# A three-helix minibinder against a CZB domain

A tyrosine sits midway along the binding site on this CZB domain-containing protein from Gammaproteobacteria, offering its ring from a largely helical surface. The binder was a 64-residue, three-helix miniprotein. All structures here were modeled, and every effect on binding is an estimate awaiting experimental test.

Target sequence: MGSNPAHEASGQIEVLVRQIVAQAQEIKLIIDDNQASAAEVATSSSQIEVVVTQVLTQSGRMQQVIHGAATTSFLNTTKLDHAVWKNTIYRLIDQQHFHEPVSDHRQCRLGKWYVEGQGAELFSHKPAFRELDGPHKQFHESGKAALHAREQDNIKEMVEQLQSMENASMQVVHCIDRLLGSV

Starting binder: DDDDEEEKLKQIYRQNKESNKKLVEELLDEDEDEEFKEELKKIFSGESSKSIKKIIKDVKKKKK

Backbone model:
């Protein structure tokens, strides 16, 4: 009833060898899957890099569009500011309120932008920017002079200064419109 | 002529009214609400126009 020890050992070795071969085949399949996954990650990383570059380029263009739109909106607002300023001059003359303070050409939003704001930094090389200051100063000075002339009952001077104010207003708007064409 | 300042003020009235109208039209996109556009036109044309008309009336009164 004794089994052959050498035969049993040979059978056990055959089983172990087949198990080792099966494990080696499974490990090879796992390695192949890992290599395929790594290739997919590399492809995805390259595609992400292309998309990120496109987003950065588009973001840069968007920033330039936003800055241009903000400048356009601001300059159009300053045209409105000066129409309101004119209306205030006429109202003060009508109401005979000659001592209510009104801004000079450096104190209004356009004047601040011209001296201290982005105007000087971004537009100082443009002819329309340089041409703006004279009419802008004349506009504010003429309006104030019209108020003073009316206070002194100098109707002729008041009318002359109101005409000068309206003419300067047109020139200011023209200069602003030329700046807007270059934004 | 005694009318020179009055006539100049009437010219200023017309110039001011046309300038305000043009400005309102330029500031409003063509797609903007027509009610908003009309409100802006009323604000600018009405306020300046009323004041200038009163100044003209006062100038006429002082000439007499």
């Amino acid at each position: 009833m004794g089994s052959n020890p050498a035969h049993e050992a040979s059978g056990q070795i055959e089983v172990l060898v087949r198990q080792i071969v099966a494990q080696a085949q499974e490990i090879k399949l796992i390695i192949d899957d890992n290599q395929a996954s790594a290739a997919e990650v590399a492809t995805s990383s390259s595609q992400i890099e292309v998309v990120v570059t496109q987003v950065l380029t588009q973001s840069g263009r968007m920033q330039q569009v936003i800055h241009g739109a903000a400048t356009t909106s601001f300059l159009n607002t300053t045209k409105l500011d000066h129409a309101v300023w004119k209306n205030t001059i006429y109202r003060l003359i009508d109401q005979q309120h000659f001592h209510e303070p009104v801004s000079d050409h450096r104190q209004c939003r356009l004047g601040k932008w011209y001296v201290e704001g982005q105007g000087a930094e971004l537009f100082s090389h443009k002819p329309a920017f340089r041409e703006l200051d004279g009419p802008h100063k004349q506009f504010h000075e003429s309006g104030k002079a019209a108020l003073h002339a009316r206070e002194q009952d100098n109707i002729k001077e008041m009318v002359e200064q109101l005409q000068s104010m309206e003419n300067a207003s047109m020139q200011v708007v023209h200069c602003i419109d030329r700046l807007l064409g270059s934004v | 002529d005694d009318d020179d300042e009055e006539e100049k003020l009437k010219q200023i009235y017309r110039q001011n009214k046309e300038s305000n109208k043009k400005l309102v039209e330029e500031l409003l996109d063509e797609d903007e609400d027509e009610e908003f556009k009309e409100e802006l036109k009323k604000i600018f044309s009405g306020e300046s126009s009323k004041s200038i008309k009163k100044i003209i009336k006062d100038v006429k009164k002082k000439k007499k």

That tyrosine, the target's Tyr90, initially met Ile12 from binder helix 1 and Ser51, Ile52 and Ile55 from helix 3. Each mutant was built on, and compared with, the best design so far, here called the parent sequence. All substitutions were in the binder.

## Tyr90 and the Lys79 patch

For the I12L/L23D/I52T mutant, predicted affinity declined steeply. The binder could no longer be placed reliably on the target. Its Ile12 and Ile52 had rested on the target's Tyr90, and its Leu23 on Lys79. Reshaping one nonpolar contact and making the others polar may have been too much, but no single substitution could be blamed.

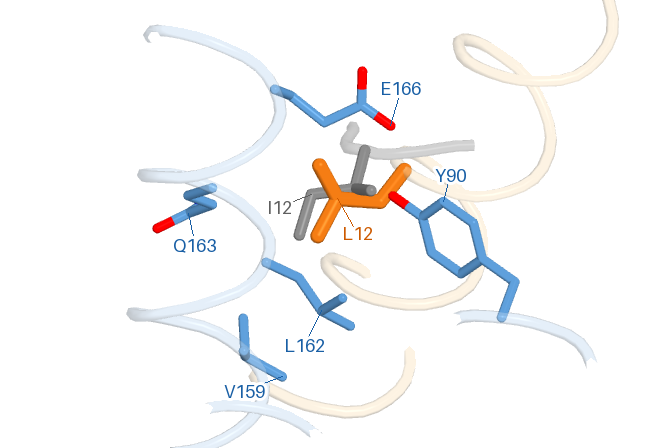
I12L near the target's Tyr90, Leu162 and Gln163, with the old side chain gray, the new one orange and target residues blue. Here and below, any dashes link polar atoms that lie close in one sampled model; some don't hold up in repeat predictions, and the text doesn't count them.

The modeled affinity conferred by L23Y/I52V/V59L trailed far behind that of the parent sequence. The original side chains had met the target's Lys79, Tyr90 and Ile155, respectively. All the replacements could still offer nonpolar surface, so size or shape may have mattered, though the uncertain binding geometry left this unresolved.

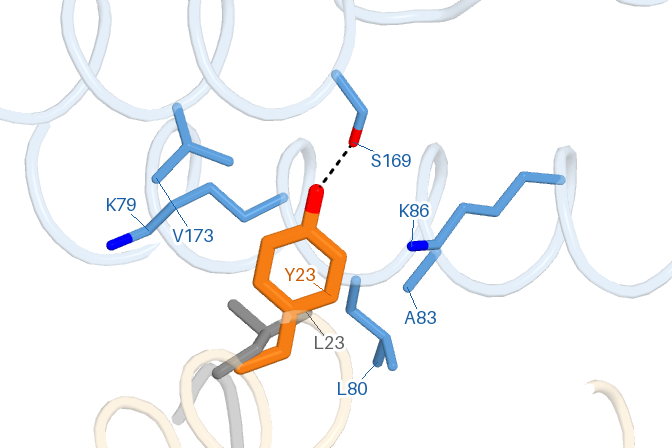
L23Y among the target's Lys79, Leu80, Ala83 and Val173.

With L23V alone, predicted affinity held about steady. Valine lay against the target's Lys79 as leucine had. Lysine has a long hydrocarbon stem beneath its charge, and either aliphatic side chain apparently covered it adequately. The binder kept Leu23.

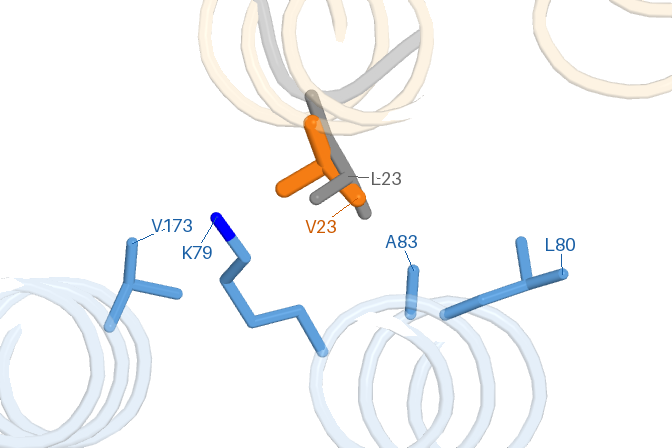
L23V beside the target's Lys79, Leu80 and Ala83.

## The center of the site

The Q15V/N16Q/S48T mutant was predicted to associate with the target less readily than the parent sequence. The binder's Gln15 had hydrogen-bonded to the target's Gln163 and Asn167 and leaned on Met170, whereas valine found no lasting partner. Gln16 lost asparagine's hydrogen bond to the target's Glu166, while Thr48 preserved serine's bond to Asn87 and also reached Tyr90. The missing helix 1 hydrogen bonds seemed the likeliest cost.

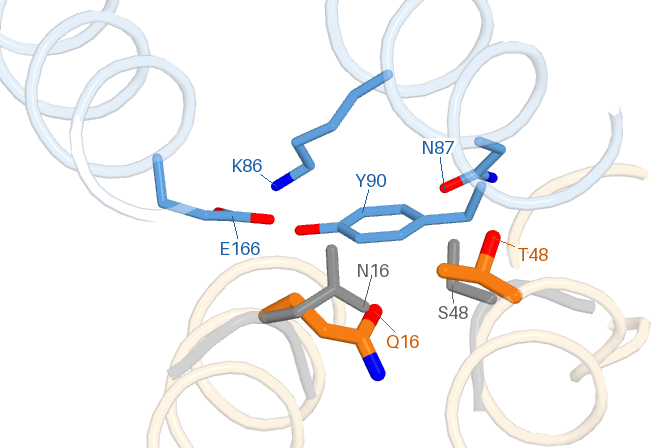
N16Q and S48T with the target's Lys86, Asn87, Tyr90 and Glu166.

For S51A, the computed strength of binding stayed much the same. Alanine sat against the target's Tyr90 just as serine had, suggesting that the hydroxyl added little. Ser51 remained in the parent sequence.

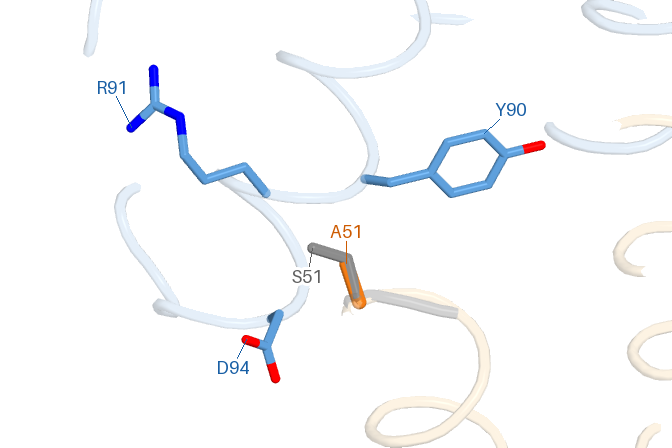
S51A next to the target's Tyr90, Arg91 and Asp94.

The binder bearing Q15T/E47S/I55W was predicted to engage the target far less tightly than the parent sequence, and no dependable complex emerged. Its Glu47 had only grazed the target's Asn87, but Ile55 had nestled among Tyr90, Ile93 and Asp94. Tryptophan may have crowded that space, and threonine was probably too short to reproduce the hydrogen bonds of the binder's Gln15.

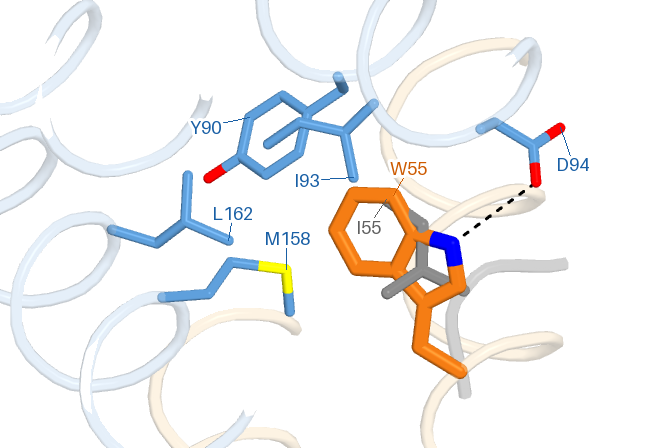
I55W among the target's Tyr90, Ile93, Asp94 and Met158.

For L9Y, predicted affinity dropped sharply. The binder's Leu9 had lain against the target's Val159, and with tyrosine there the model found no convincing arrangement. This nonpolar patch probably could not accommodate a larger, rigid ring tipped with a hydroxyl.

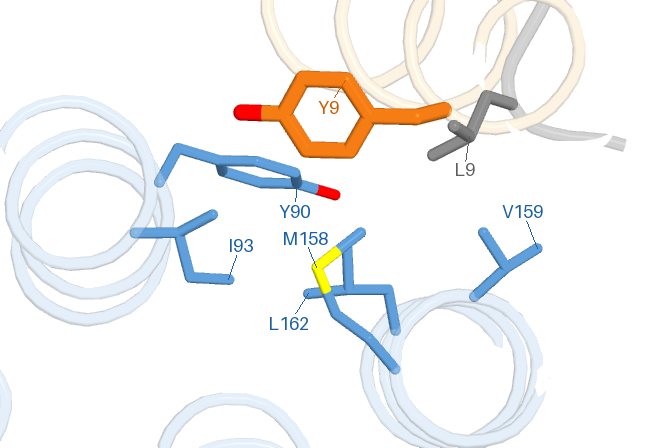
L9Y near the target's Tyr90, Met158, Val159 and Leu162.

## Asp94 and the ends of the site

The modeled affinity conferred by K54N exceeded that of the parent sequence. Lysine's salt bridge to the target's Asp94 gave way to a hydrogen bond from asparagine, and the binder's Ser51 now touched Asp94 too. A snugger local fit may have compensated for the lost charge pair. K54N was carried forward.

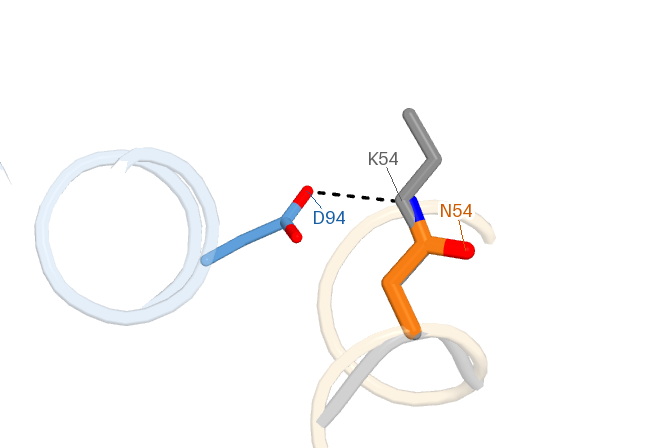
K54N opposite the target's Asp94.

When L27D was introduced, predicted affinity fell drastically and the binder's position became uncertain. Its Leu27 had covered the target's Asn76 and Leu80. Aspartate probably removed useful nonpolar surface while placing a charge, costly to strip of water, beside that leucine.

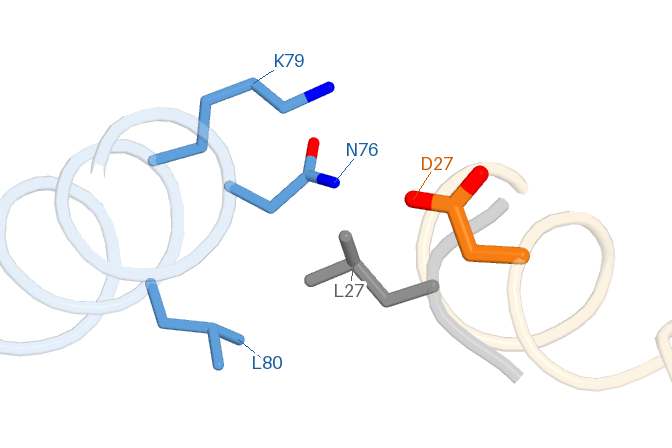
L27D, with the mutant superimposed on the earlier design's pose, by the target's Asn76, Lys79 and Leu80.

The E5D/F44I/S51A mutant was predicted to associate with the target more readily than the parent sequence. Asp5 kept glutamate's contacts with the target's Ile155, Lys156 and Val159, and Ala51 kept serine's with Tyr90 and Asp94. Ile44 gave up phenylalanine's contact with the target's Val84, retained Leu80 and gained a backbone hydrogen bond to Asn87. The binder's Glu47 also formed a salt bridge with the target's Arg91. S51A alone had been neutral in an earlier background, but the credit here could not be divided. All three substitutions entered the parent sequence.

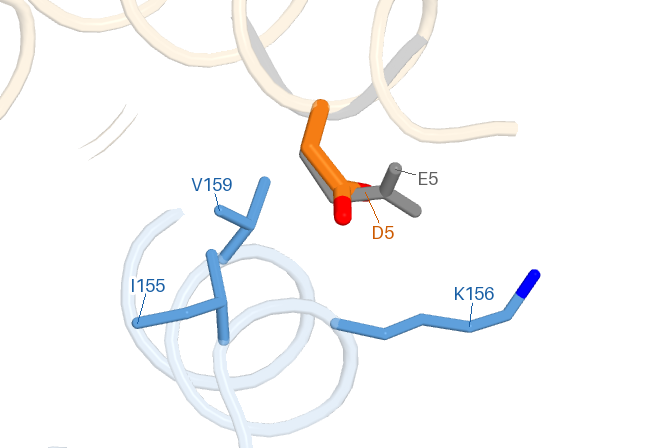
E5D alongside the target's Ile155, Lys156 and Val159.

For L23E/I43T/A51I, the computed strength of binding shrank greatly. Glu23 still touched the target's Lys79 but lost Leu80, and Thr43 lost isoleucine's glancing contact with Asn87. The bulkier Ile51 added a contact with the target's Arg91, yet may have pushed the helices away: the binder's Ile12 left Tyr90, its Leu9 left Met158, and its Glu47 no longer lay against Arg91.

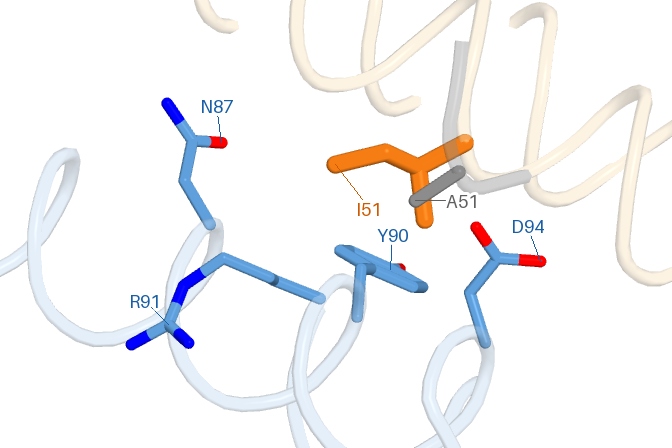
A51I with the target's Asn87, Tyr90, Arg91 and Asp94.

The binder bearing E26D was predicted to engage the target about as tightly as the parent sequence. The shorter acid lost the salt bridge to the target's Lys79 and stayed near the like-charged Asp177. That bridge evidently contributed little on balance. Glu26 was retained.

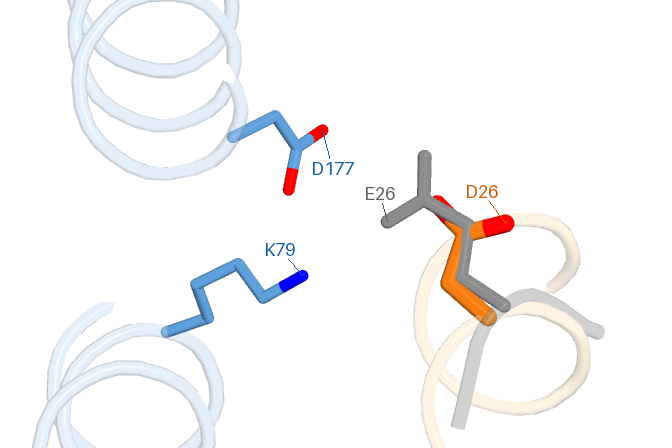
E26D near the target's Lys79 and Asp177, with the old binder superimposed on the new pose.

For L23D/L27T/I55N, predicted affinity declined severely. Asp23 merely brushed the target, although Thr27 kept leucine's neighbors and hydrogen-bonded to the backbone of the target's Asn76. Asn55 abandoned the target's Ile93, Asp94 and Met158 for a hydrogen bond to Arg150, and the binder's Ile12 again left Tyr90. The new polar bonds apparently could not repay the lost hydrophobic packing.

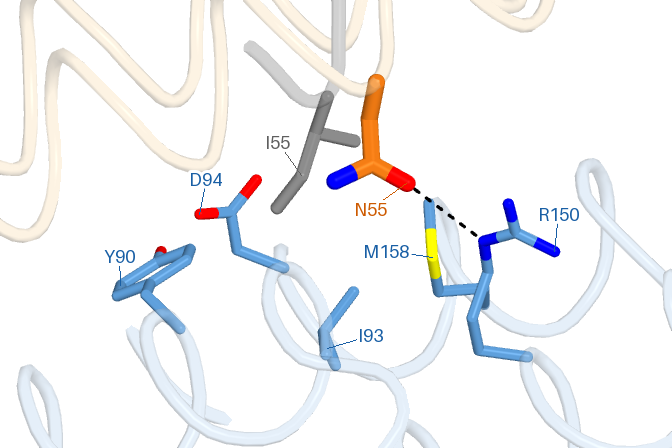
I55N among the target's Tyr90, Ile93, Arg150 and Met158.

The modeled affinity conferred by N54R surpassed that of the parent sequence. Arginine restored a salt bridge to the target's Asp94. Since lysine had also made one, charge alone was an unlikely explanation, and the broad guanidinium group may have offered better geometry. Farther off, the binder's Glu32, Glu35 and Phe36 gained contacts with the target's Ser73, Arg109 and Asn76, respectively, while the Ile44 backbone bond and Glu47's packing against Arg91 disappeared. This suggested a broader resettling. N54R was carried forward.

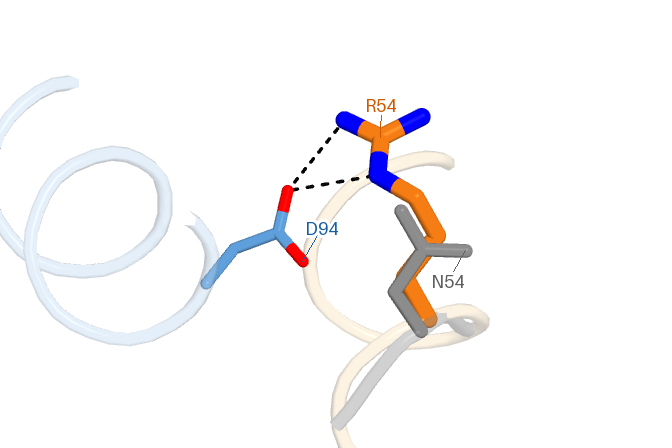
N54R facing the target's Asp94.

## Around Lys86 and Leu80

With N20D, predicted affinity was essentially unchanged. Asparagine had only skimmed the target's Ala83, and aspartate skimmed both Ala83 and Lys86, apparently too lightly to matter. Asn20 stayed in the parent sequence.

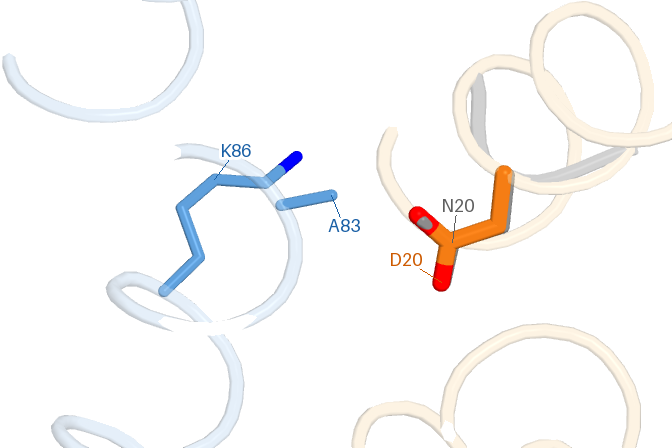
N20D near the target's Ala83 and Lys86.

The E6V/N16S/L27F mutant was predicted to associate with the target much less readily than the parent sequence. Binder position 6 had no stable partner before or after, and Phe27 kept leucine's contacts with the target's Asn76 and Leu80. Ser16 retained the hydrogen bond to the target's Glu166 and added one to Lys86. However, the binder's Ile12 lost Tyr90 and its Glu32 lost Ser73, hinting that the binder had shifted.

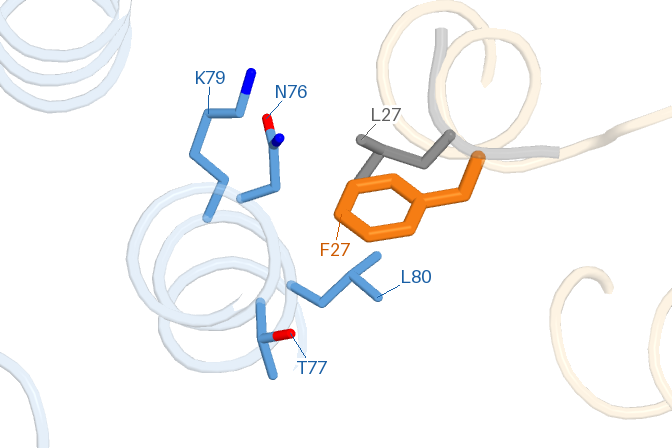
L27F beside the target's Asn76, Thr77, Lys79 and Leu80.

For N16S alone, the computed strength of binding also shrank greatly, so this substitution could have accounted for the preceding result. Serine again bonded to the target's Lys86 and Glu166, while the binder's Ile12, Glu32 and Glu35 lost their links to Tyr90, Ser73 and Arg109. Serine may have drawn helix 1 out of position to reach its partners. Because the longer glutamine had lost the Glu166 bond, asparagine seemed to have the most suitable reach.

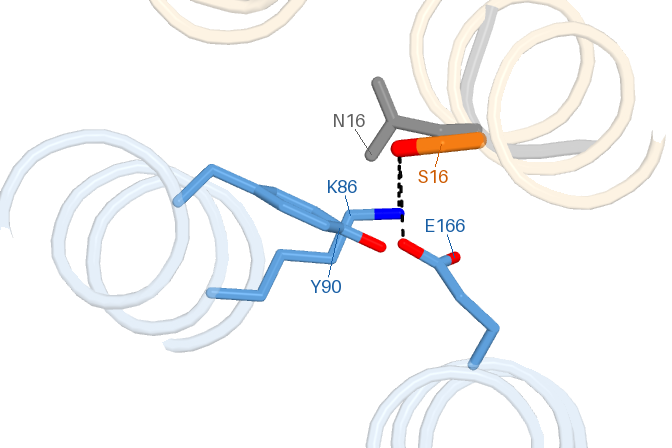
N16S with the target's Lys86, Tyr90 and Glu166.

The binder bearing N20D/L27Y/E47G was predicted to engage the target far less tightly than the parent sequence. Asp20 now formed a salt bridge with the target's Lys86, Tyr27 kept leucine's partners, and position 47 had no persistent contact either way. Yet the binder's Glu32, Glu35 and Phe36 lost the contacts gained with N54R. As N20D alone had been neutral, suspicion fell on tyrosine's bulk or glycine's tendency to loosen a helix.

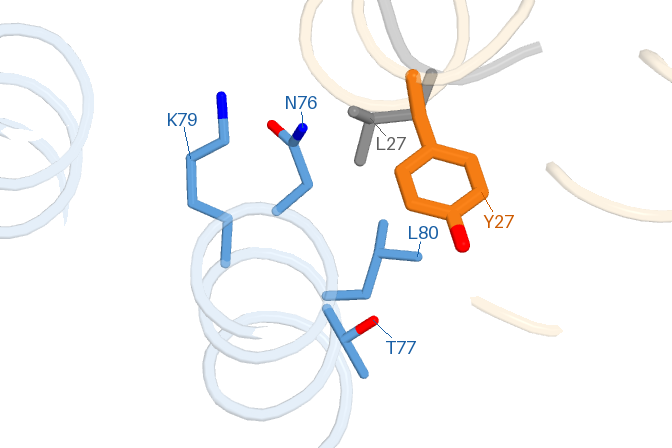
L27Y against the target's Asn76, Thr77, Lys79 and Leu80.

## The interface as a whole

The best design was the N54R mutant. It differed from the start by E5D/F44I/S51A/K54R and had far stronger predicted binding, with a confidently modeled interface.

Final binder: DDDDDEEKLKQIYRQNKESNKKLVEELLDEDEDEEFKEELKKIISGESSKAIKRIIKDVKKKKK

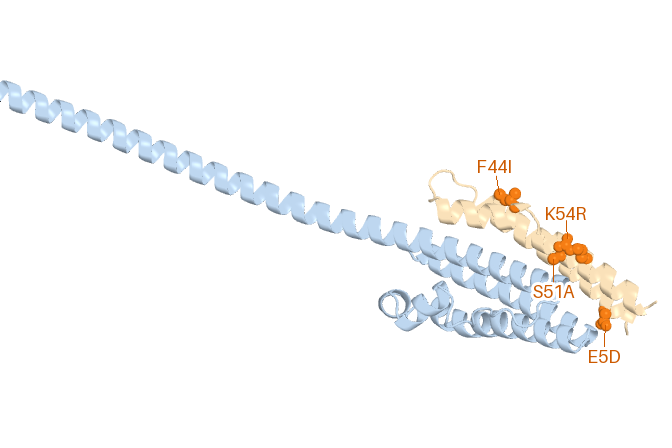
The final complex, with the target pale blue, the binder pale orange and side chains that differ from the start as orange spheres.

The predictions favored aliphatic side chains over the target's Tyr90, Ile93, Met158, Val159 and Leu162, supplied by the binder's Leu9, Ile12, Ile52 and Ile55, with a small residue at 51. Loss of the contact between Ile12 and Tyr90 repeatedly accompanied large predicted declines. Around the target's Lys79 and Leu80, the models preferred leucine or valine at binder position 23 and leucine at 27, with Phe36 and Leu40 adding cover.

The favored polar contacts depended on reach: binder Gln15 for the target's Gln163 and Asn167, Asn16 for Glu166, and Ser48 for Asn87. Arginine was the best residue tried at binder position 54, opposite the target's Asp94, whereas positions 20 and 26 tolerated aspartate.

The clearest things to avoid, each isolated by a single mutant, were tyrosine at binder position 9, serine at 16 and aspartate at 27. Combined mutants also cautioned against acids at 23, extra bulk at 51, and bulky or polar residues at 55. Throughout, the predictions favored keeping the hydrophobic contacts seated over gaining a hydrogen bond or salt bridge at their expense.